Reading a nanobody interface one change at a time

The starting design is a nanobody set against a nuclear transport factor 2 family protein from Prevotellaceae.

Target: MELSKEDTAQMLKLCDTAMEQLKAKDYNHVLASLYEYTDSTQEIKPLSEKTRKRYLNKFKTFPVLEYTRIYYSFQLEGCNDVKYAVTFATAEQAGTPEPAKTSYMFNPVKVDGTWKLCVKTPADQIDMTLR

Starting nanobody: QVQLQESGGGLVQPGGSLRLSCAASGTTLRYKLMGWYRQAPGKERELVASIYNNRYIDYAESVEGRFTISRDNVKNTLYLQMNSLKPEDTAMYYCRDENTDSWGQGTQVTVSS

Predicted complex (target, then binder):
Amino acid sequence: MELSKEDTAQMLKLCDTAMEQLKAKDYNHVLASLYEYTDSTQEIKPLSEKTRKRYLNKFKTFPVLEYTRIYYSFQLEGCNDVKYAVTFATAEQAGTPEPAKTSYMFNPVKVDGTWKLCVKTPADQIDMTLR
Amino acid sequence: QVQLQESGGGLVQPGGSLRLSCAASGTTLRYKLMGWYRQAPGKERELVASIYNNRYIDYAESVEGRFTISRDNVKNTLYLQMNSLKPEDTAMYYCRDENTDSWGQGTQVTVSS
């Protein structure tokens, strides 16, 4: 099974839009648009208040000053990954030789015929590597 | 070459405490995004806590308020203080240099039910 070029474009646009909103510190907008996927139930639902609070804290702790898409892998509607390198402090701000970096990952998923941005639950399965 | 060595794991009763250590060589922890991860049998590794520059600290919700990540730049050692331990905390615990994807060998924490 293969995803169309239109599906790929829609998924990447959703993720890039979310990253621009994070860069603008428009956290409520990003969080309101996120869904969560629960492995044990395989359910996709709008973000619970608990998961929303977790991600709000993460976005505030590691703000997006700059970002670059590192990687994407689109296989099946439920198996999509998009990963970004995020600079969350300049070298000057951090007092370090190089800028401070982490990564953010999103998992686009199709809900009722429409692409939505999803995160996996528990939120603590976030891959933070830059590779 | 980065080397990370965890220690301090063991068997503890529910409600107990442990302090994990991660000694680093071949890198300076002061300027690195460092993390503690854990893996229970049959599950994926999950982030427990991360730290950069003592100022950027993040915790998994399941451990917030109970665990404290810290580091000692003189000893070049990362710590995880684990309080109010629960059976669900039973896992192999790993330290990781997030930027280079370097992992330690792990230390086992077992919380008896």

Numbering runs sequentially along each chain, not by an antibody scheme. The nanobody's CDR1 rests on the target's T96, P97, F62 and T102. CDR2 covers the patch around target F88 and reaches R54 in a helix, while CDR3 meets T129 near the target's C-terminus. Every structure here, and every gain, loss or tie, is computed rather than measured. Each step changes the nanobody and is compared with the reference, the best design so far.

In CDR1, Y31 lies against target T96 and P97, and L33 against F62 and T102. Is Y31→N/L33→Y predicted to make the nanobody stick better? No, modelled binding is far worse, and no reliable pose emerges. Tyrosine may be too bulky for the space at 33, though either change could contribute.

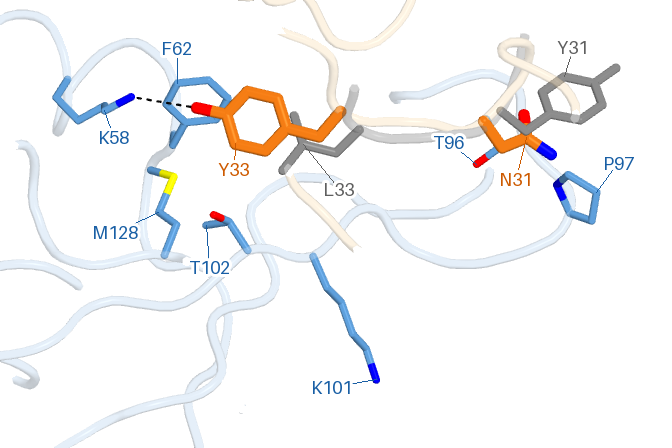
Y31→N/L33→Y near target F62, T96, P97 and T102, with old side chains gray, new ones orange and target residues blue. These views use one predicted model apiece and draw its polar contacts as dashes; some don't hold up in repeat predictions, and the text doesn't count them.

Is predicted binding preserved in Y31→L/I57→T, which replaces the ring on target T96 and P97 and a CDR2 residue grazing T61? No, it is reduced. Both new side chains are smaller, but the pose is too uncertain to show which matters.

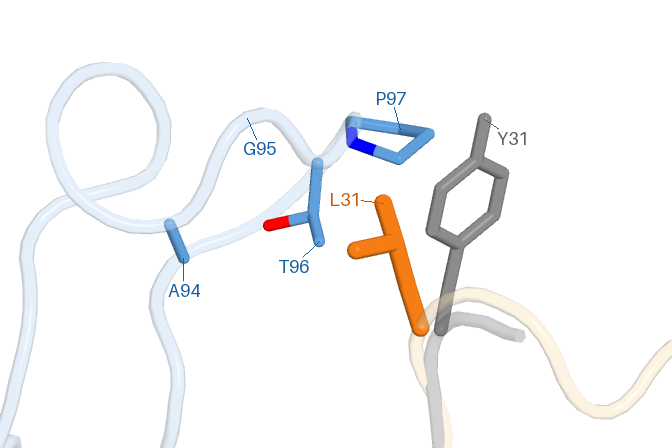
Y31→L, laid onto the earlier design's pose, beside target T96 and P97.

R55 in CDR2 only brushes target Q93, as R96 in CDR3 does T129. Should we expect R55→L/R96→A to leave binding intact, or change it? It should stay intact. The pose shifts, L55 settles against target A94, and A96 makes no lasting contact. Neither arginine seems essential here.

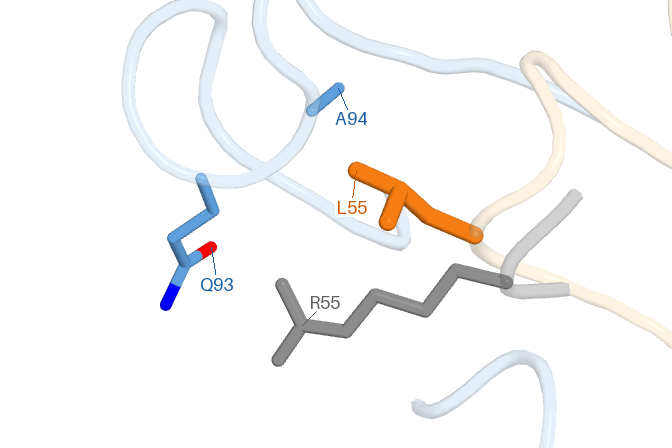
R55→L beside target Q93 and A94.

In CDR2, Y52 sits among target F88, A94, T96 and A100, hydrogen-bonding to T96, and Y56 also leans on F88. Does Y52→L/Y56→G improve modelled binding? No, it makes it far worse, leaving no trustworthy pose. Removing both rings probably uncovers much of this largely nonpolar patch.

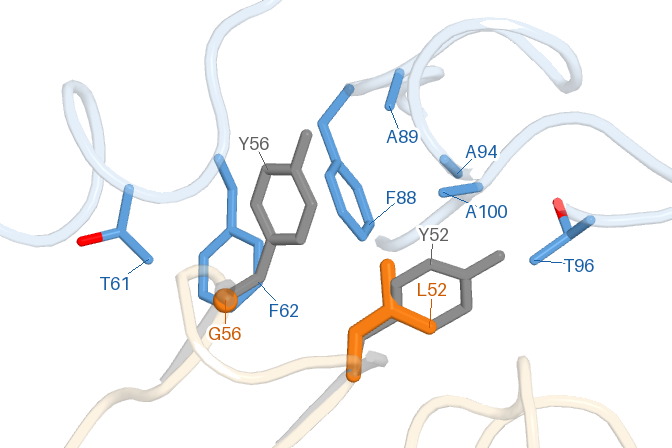
Y52→L/Y56→G, laid onto the earlier design's pose, near target F88, A94, T96 and A100.

Y59 in CDR2 has no steady partner, and R96 just reaches target T129. Does computed binding survive Y59→F/R96→L? Yes, it is essentially preserved. The backbone of F59 hydrogen-bonds to target R54 and L96 grazes R131, apparently without net benefit.

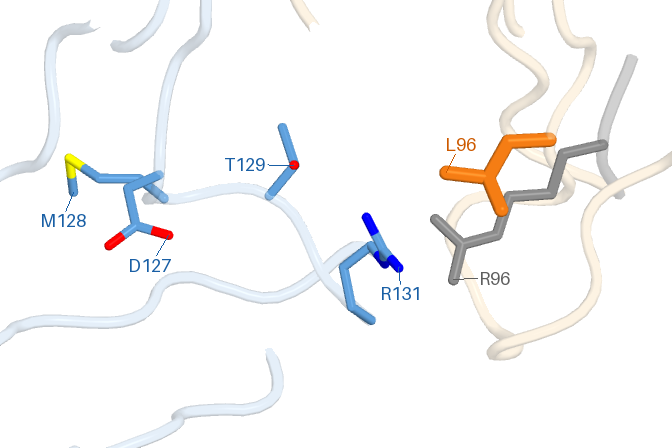
R96→L near target M128, T129 and R131.

What should we expect from Y31→S/Y52→W, which shrinks the residue on target T96 and P97 and enlarges the one between F88 and A100? The prediction changes for the worse, with no dependable pose. Tryptophan may crowd its site, or serine may cover too little of the loop.

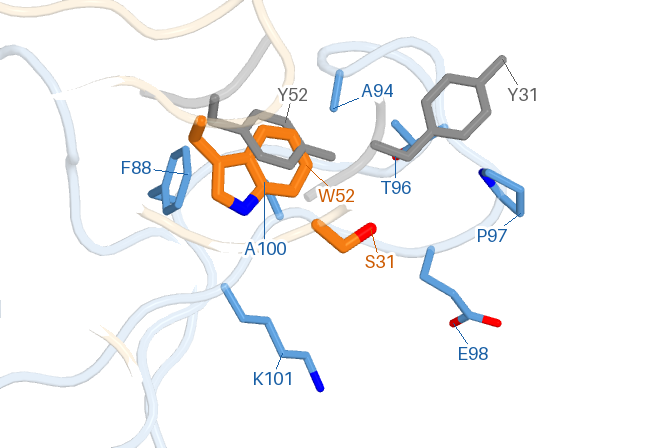
Y31→S/Y52→W near target F88, T96, P97 and A100.

Would Y31→N/R55→A, giving up the ring on target T96 and P97 and a light touch on Q93, strengthen predicted binding? No, it stays roughly where it was. N31 still meets T96, while A55 loses contact. The nanobody's Y56 gains target A94, and its N99 gains L130. Since asparagine is tolerated here, L33→Y becomes the likelier cause of the first step's loss.

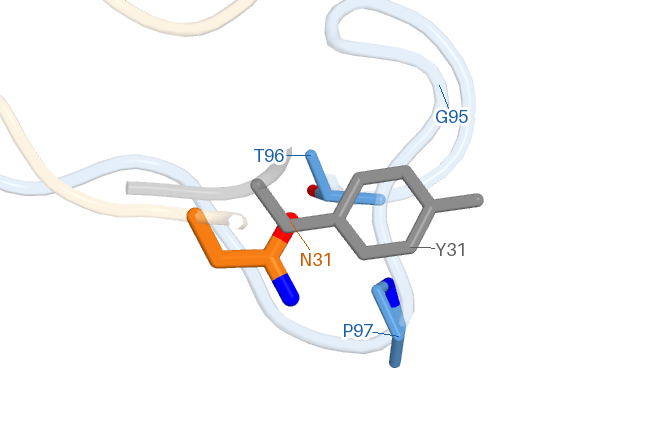
Y31→N beside target G95, T96 and P97.

Is modelled binding maintained in Y31→A/Y56→L, which removes the rings facing the target's T96–P97 loop and F88? No, it falls, and the pose is uncertain. Leucine may cover F88 less well than a flat ring, but the alanine could also be responsible.

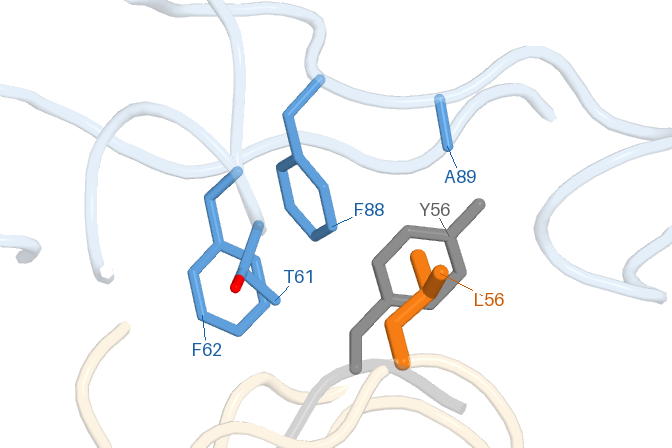
Y56→L near target F88 and A89.

Y31→F removes only the hydroxyl from the ring on target T96 and P97. Should we expect binding to move? No, the prediction holds steady. F31 keeps both contacts, suggesting that the hydroxyl adds little.

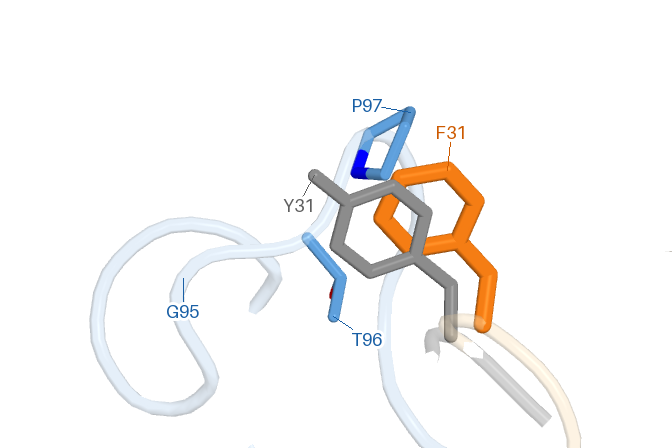
Y31→F beside target T96 and P97.

Y52 hydrogen-bonds to target T96 within the F88 patch, while D58 in CDR2 forms a salt bridge with R54 and touches F62. Does Y52→F/D58→F make the nanobody stick better in the model? Yes, predicted binding improves, and this becomes the reference. F52 loses the hydrogen bond but keeps its packing, and F58 lies against target N57, K58 and F62. Burying nonpolar surface plausibly outweighs exposed polar bonds, which compete with water, although neither change is tested alone.

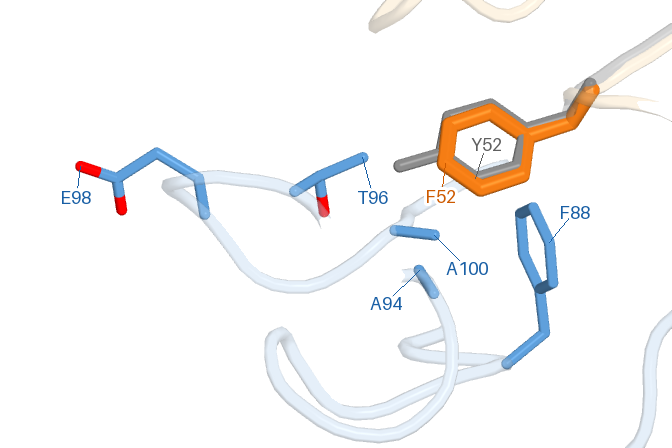
Y52→F among target F88, A94, T96 and A100.

Is predicted binding preserved when F58→W enlarges the ring on target N57, K58 and F62? Yes, essentially unchanged. W58 also reaches R54 and T61, so there is room, but the wider contact brings no clear gain. F58 stays.

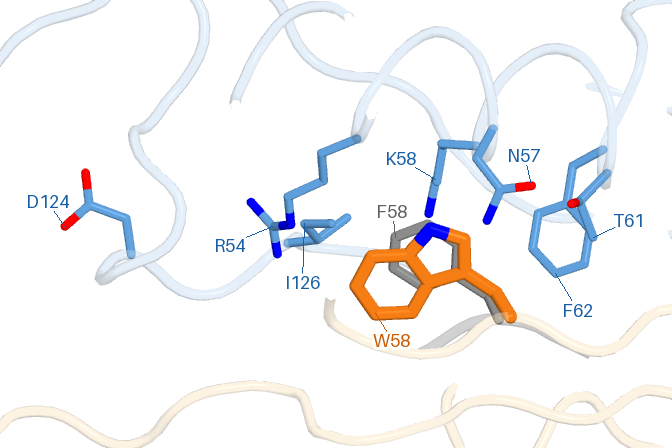
F58→W beside target R54, N57, K58, T61 and F62.

In the reference, N53 in CDR2 skims target A94, and D101 in CDR3 has no stable contact. Should we expect N53→R/D101→G to alter binding? It comes out about the same. R53 hydrogen-bonds to the backbone of target A94 and G95 and rests on T96, while G101 grazes T129. The nanobody's N99 loses its bond to target K101, so gains and losses may cancel.

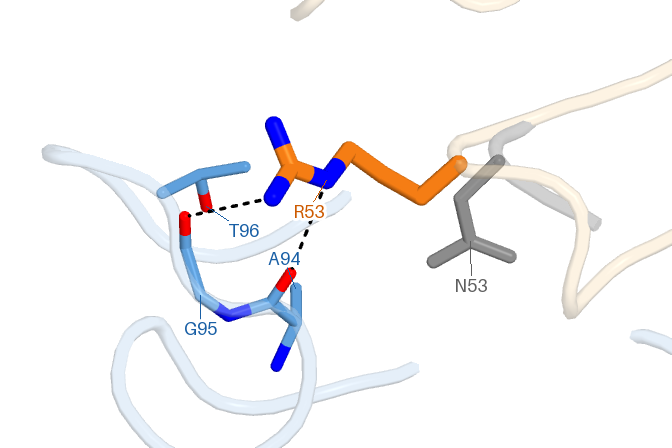
N53→R beside target A94, G95 and T96.

L33 presses on target F62 and T102, and S50 in CDR2 lightly touches F62. Does L33→S/S50→T help predicted binding? No, it becomes far worse, with no credible pose. Serine probably leaves a nonpolar space unfilled, though threonine may also interfere. Together with the first step, this hints that leucine's size and character suit position 33.

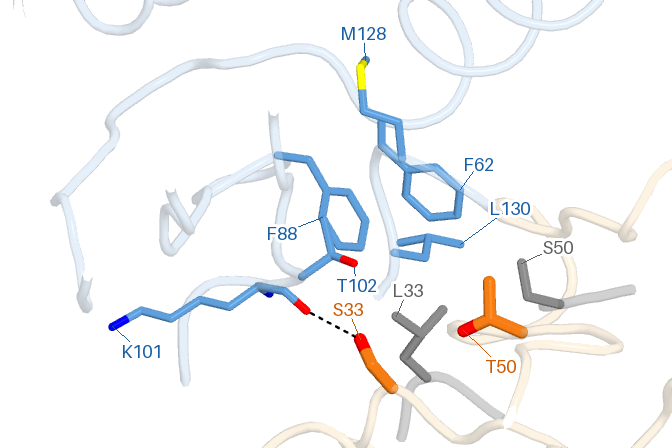
L33→S/S50→T near target F62, F88 and T102.

Is modelled binding preserved in Y31→I, which replaces the ring on target T96 and P97 with a branched chain? It is preserved and improved, making this the reference. I31 touches only T96, but the nanobody's R30 now hydrogen-bonds to the backbone of target G95, and its N99 packs against L130. Isoleucine may let CDR1 settle more favorably. Nonpolar character alone does not explain it, since phenylalanine gave no gain.

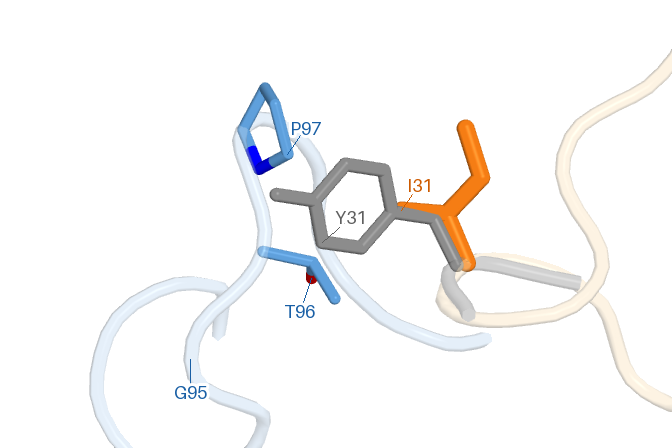
Y31→I beside target G95, T96 and P97.

N54 in CDR2 makes no sustained contact, and Y56 now lies on target F88 and A89. Should we expect N54→P/Y56→F to leave binding intact? No, it is predicted to weaken. F56 keeps both partners and P54 has none, so the contacts offer no explanation. Proline might strain the CDR2 turn.

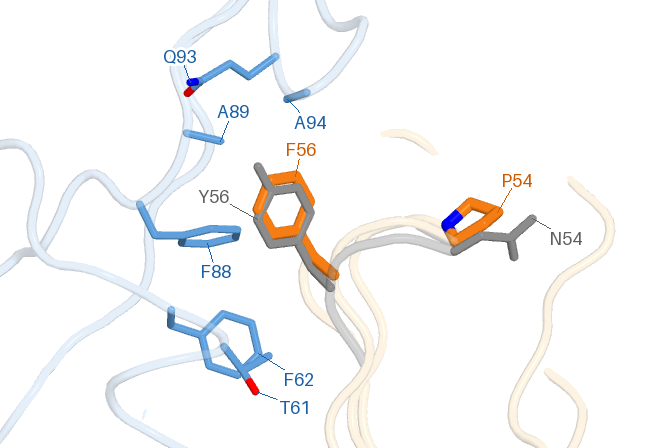
N54→P/Y56→F near target F88, A89, Q93 and A94.

N99 in CDR3 hydrogen-bonds to the backbone of target K101 and L130 and packs against L130, while Y56 covers F88 and A89. Does Y56→F/N99→F tighten computed binding? No, it stays about level. The pose shifts: F56 keeps its partners, and F99 meets target A85, K101 and T102. Contacts appear elsewhere, including nanobody L33 with target F88, but others with target G95, M128 and T129 vanish. Tolerance of F56 here points toward the proline in the previous step.

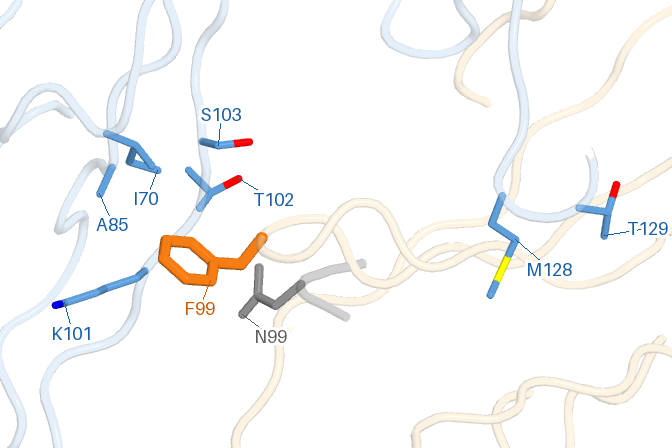
N99→F near target A85, K101 and T102.

L29 in CDR1 has no regular contact, and Y59 only brushes target N57. Is predicted binding preserved in L29→I/Y59→P? Yes, and improved, so both changes are kept. Neither new residue steadily touches the target, leaving the gain unexplained by their contacts. They may help shape the loops, with proline restricting the backbone beside F58.

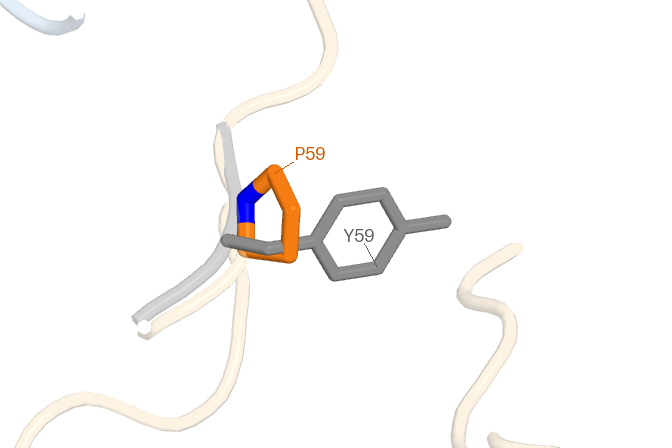
Y59→P, with no target residue close enough to be drawn.

The best design overall carries L29→I/Y31→I/Y52→F/D58→F/Y59→P. It is predicted to bind far better than the start, with a confidently modelled interface.

Final nanobody: QVQLQESGGGLVQPGGSLRLSCAASGTTIRIKLMGWYRQAPGKERELVASIFNNRYIFPAESVEGRFTISRDNVKNTLYLQMNSLKPEDTAMYYCRDENTDSWGQGTQVTVSS

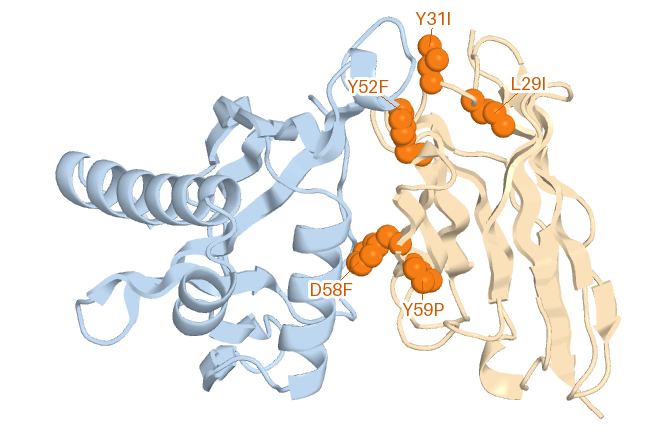
The final complex, with the target pale blue, the nanobody pale orange and side chains that differ from the start as orange spheres.

For this target, the predictions favor well-fitted nonpolar side chains. On the nanobody, that means phenylalanine at 52 against target F88, A94 and A100, an aromatic ring at 56 over F88 and A89, and phenylalanine or tryptophan at 58 along the helix leading to F62. They favor leucine at 33 against target F62 and T102, and isoleucine at 31 against T96, with I29 and P59 as a supporting pair.

Polar contacts complete the modelled interface. Nanobody R30 bonds to the backbone of target G95, while CDR3 residues R96, E98, N99 and D101 engage the target's I126–R131 stretch, largely through its backbone, though replacements at 96, 99 and 101 are tolerated. The predictions argue against tyrosine or serine at 33, tryptophan at 52, losing the rings at 52 and 56, and proline at 54. Each of those warnings comes from paired changes, and so remains an inference.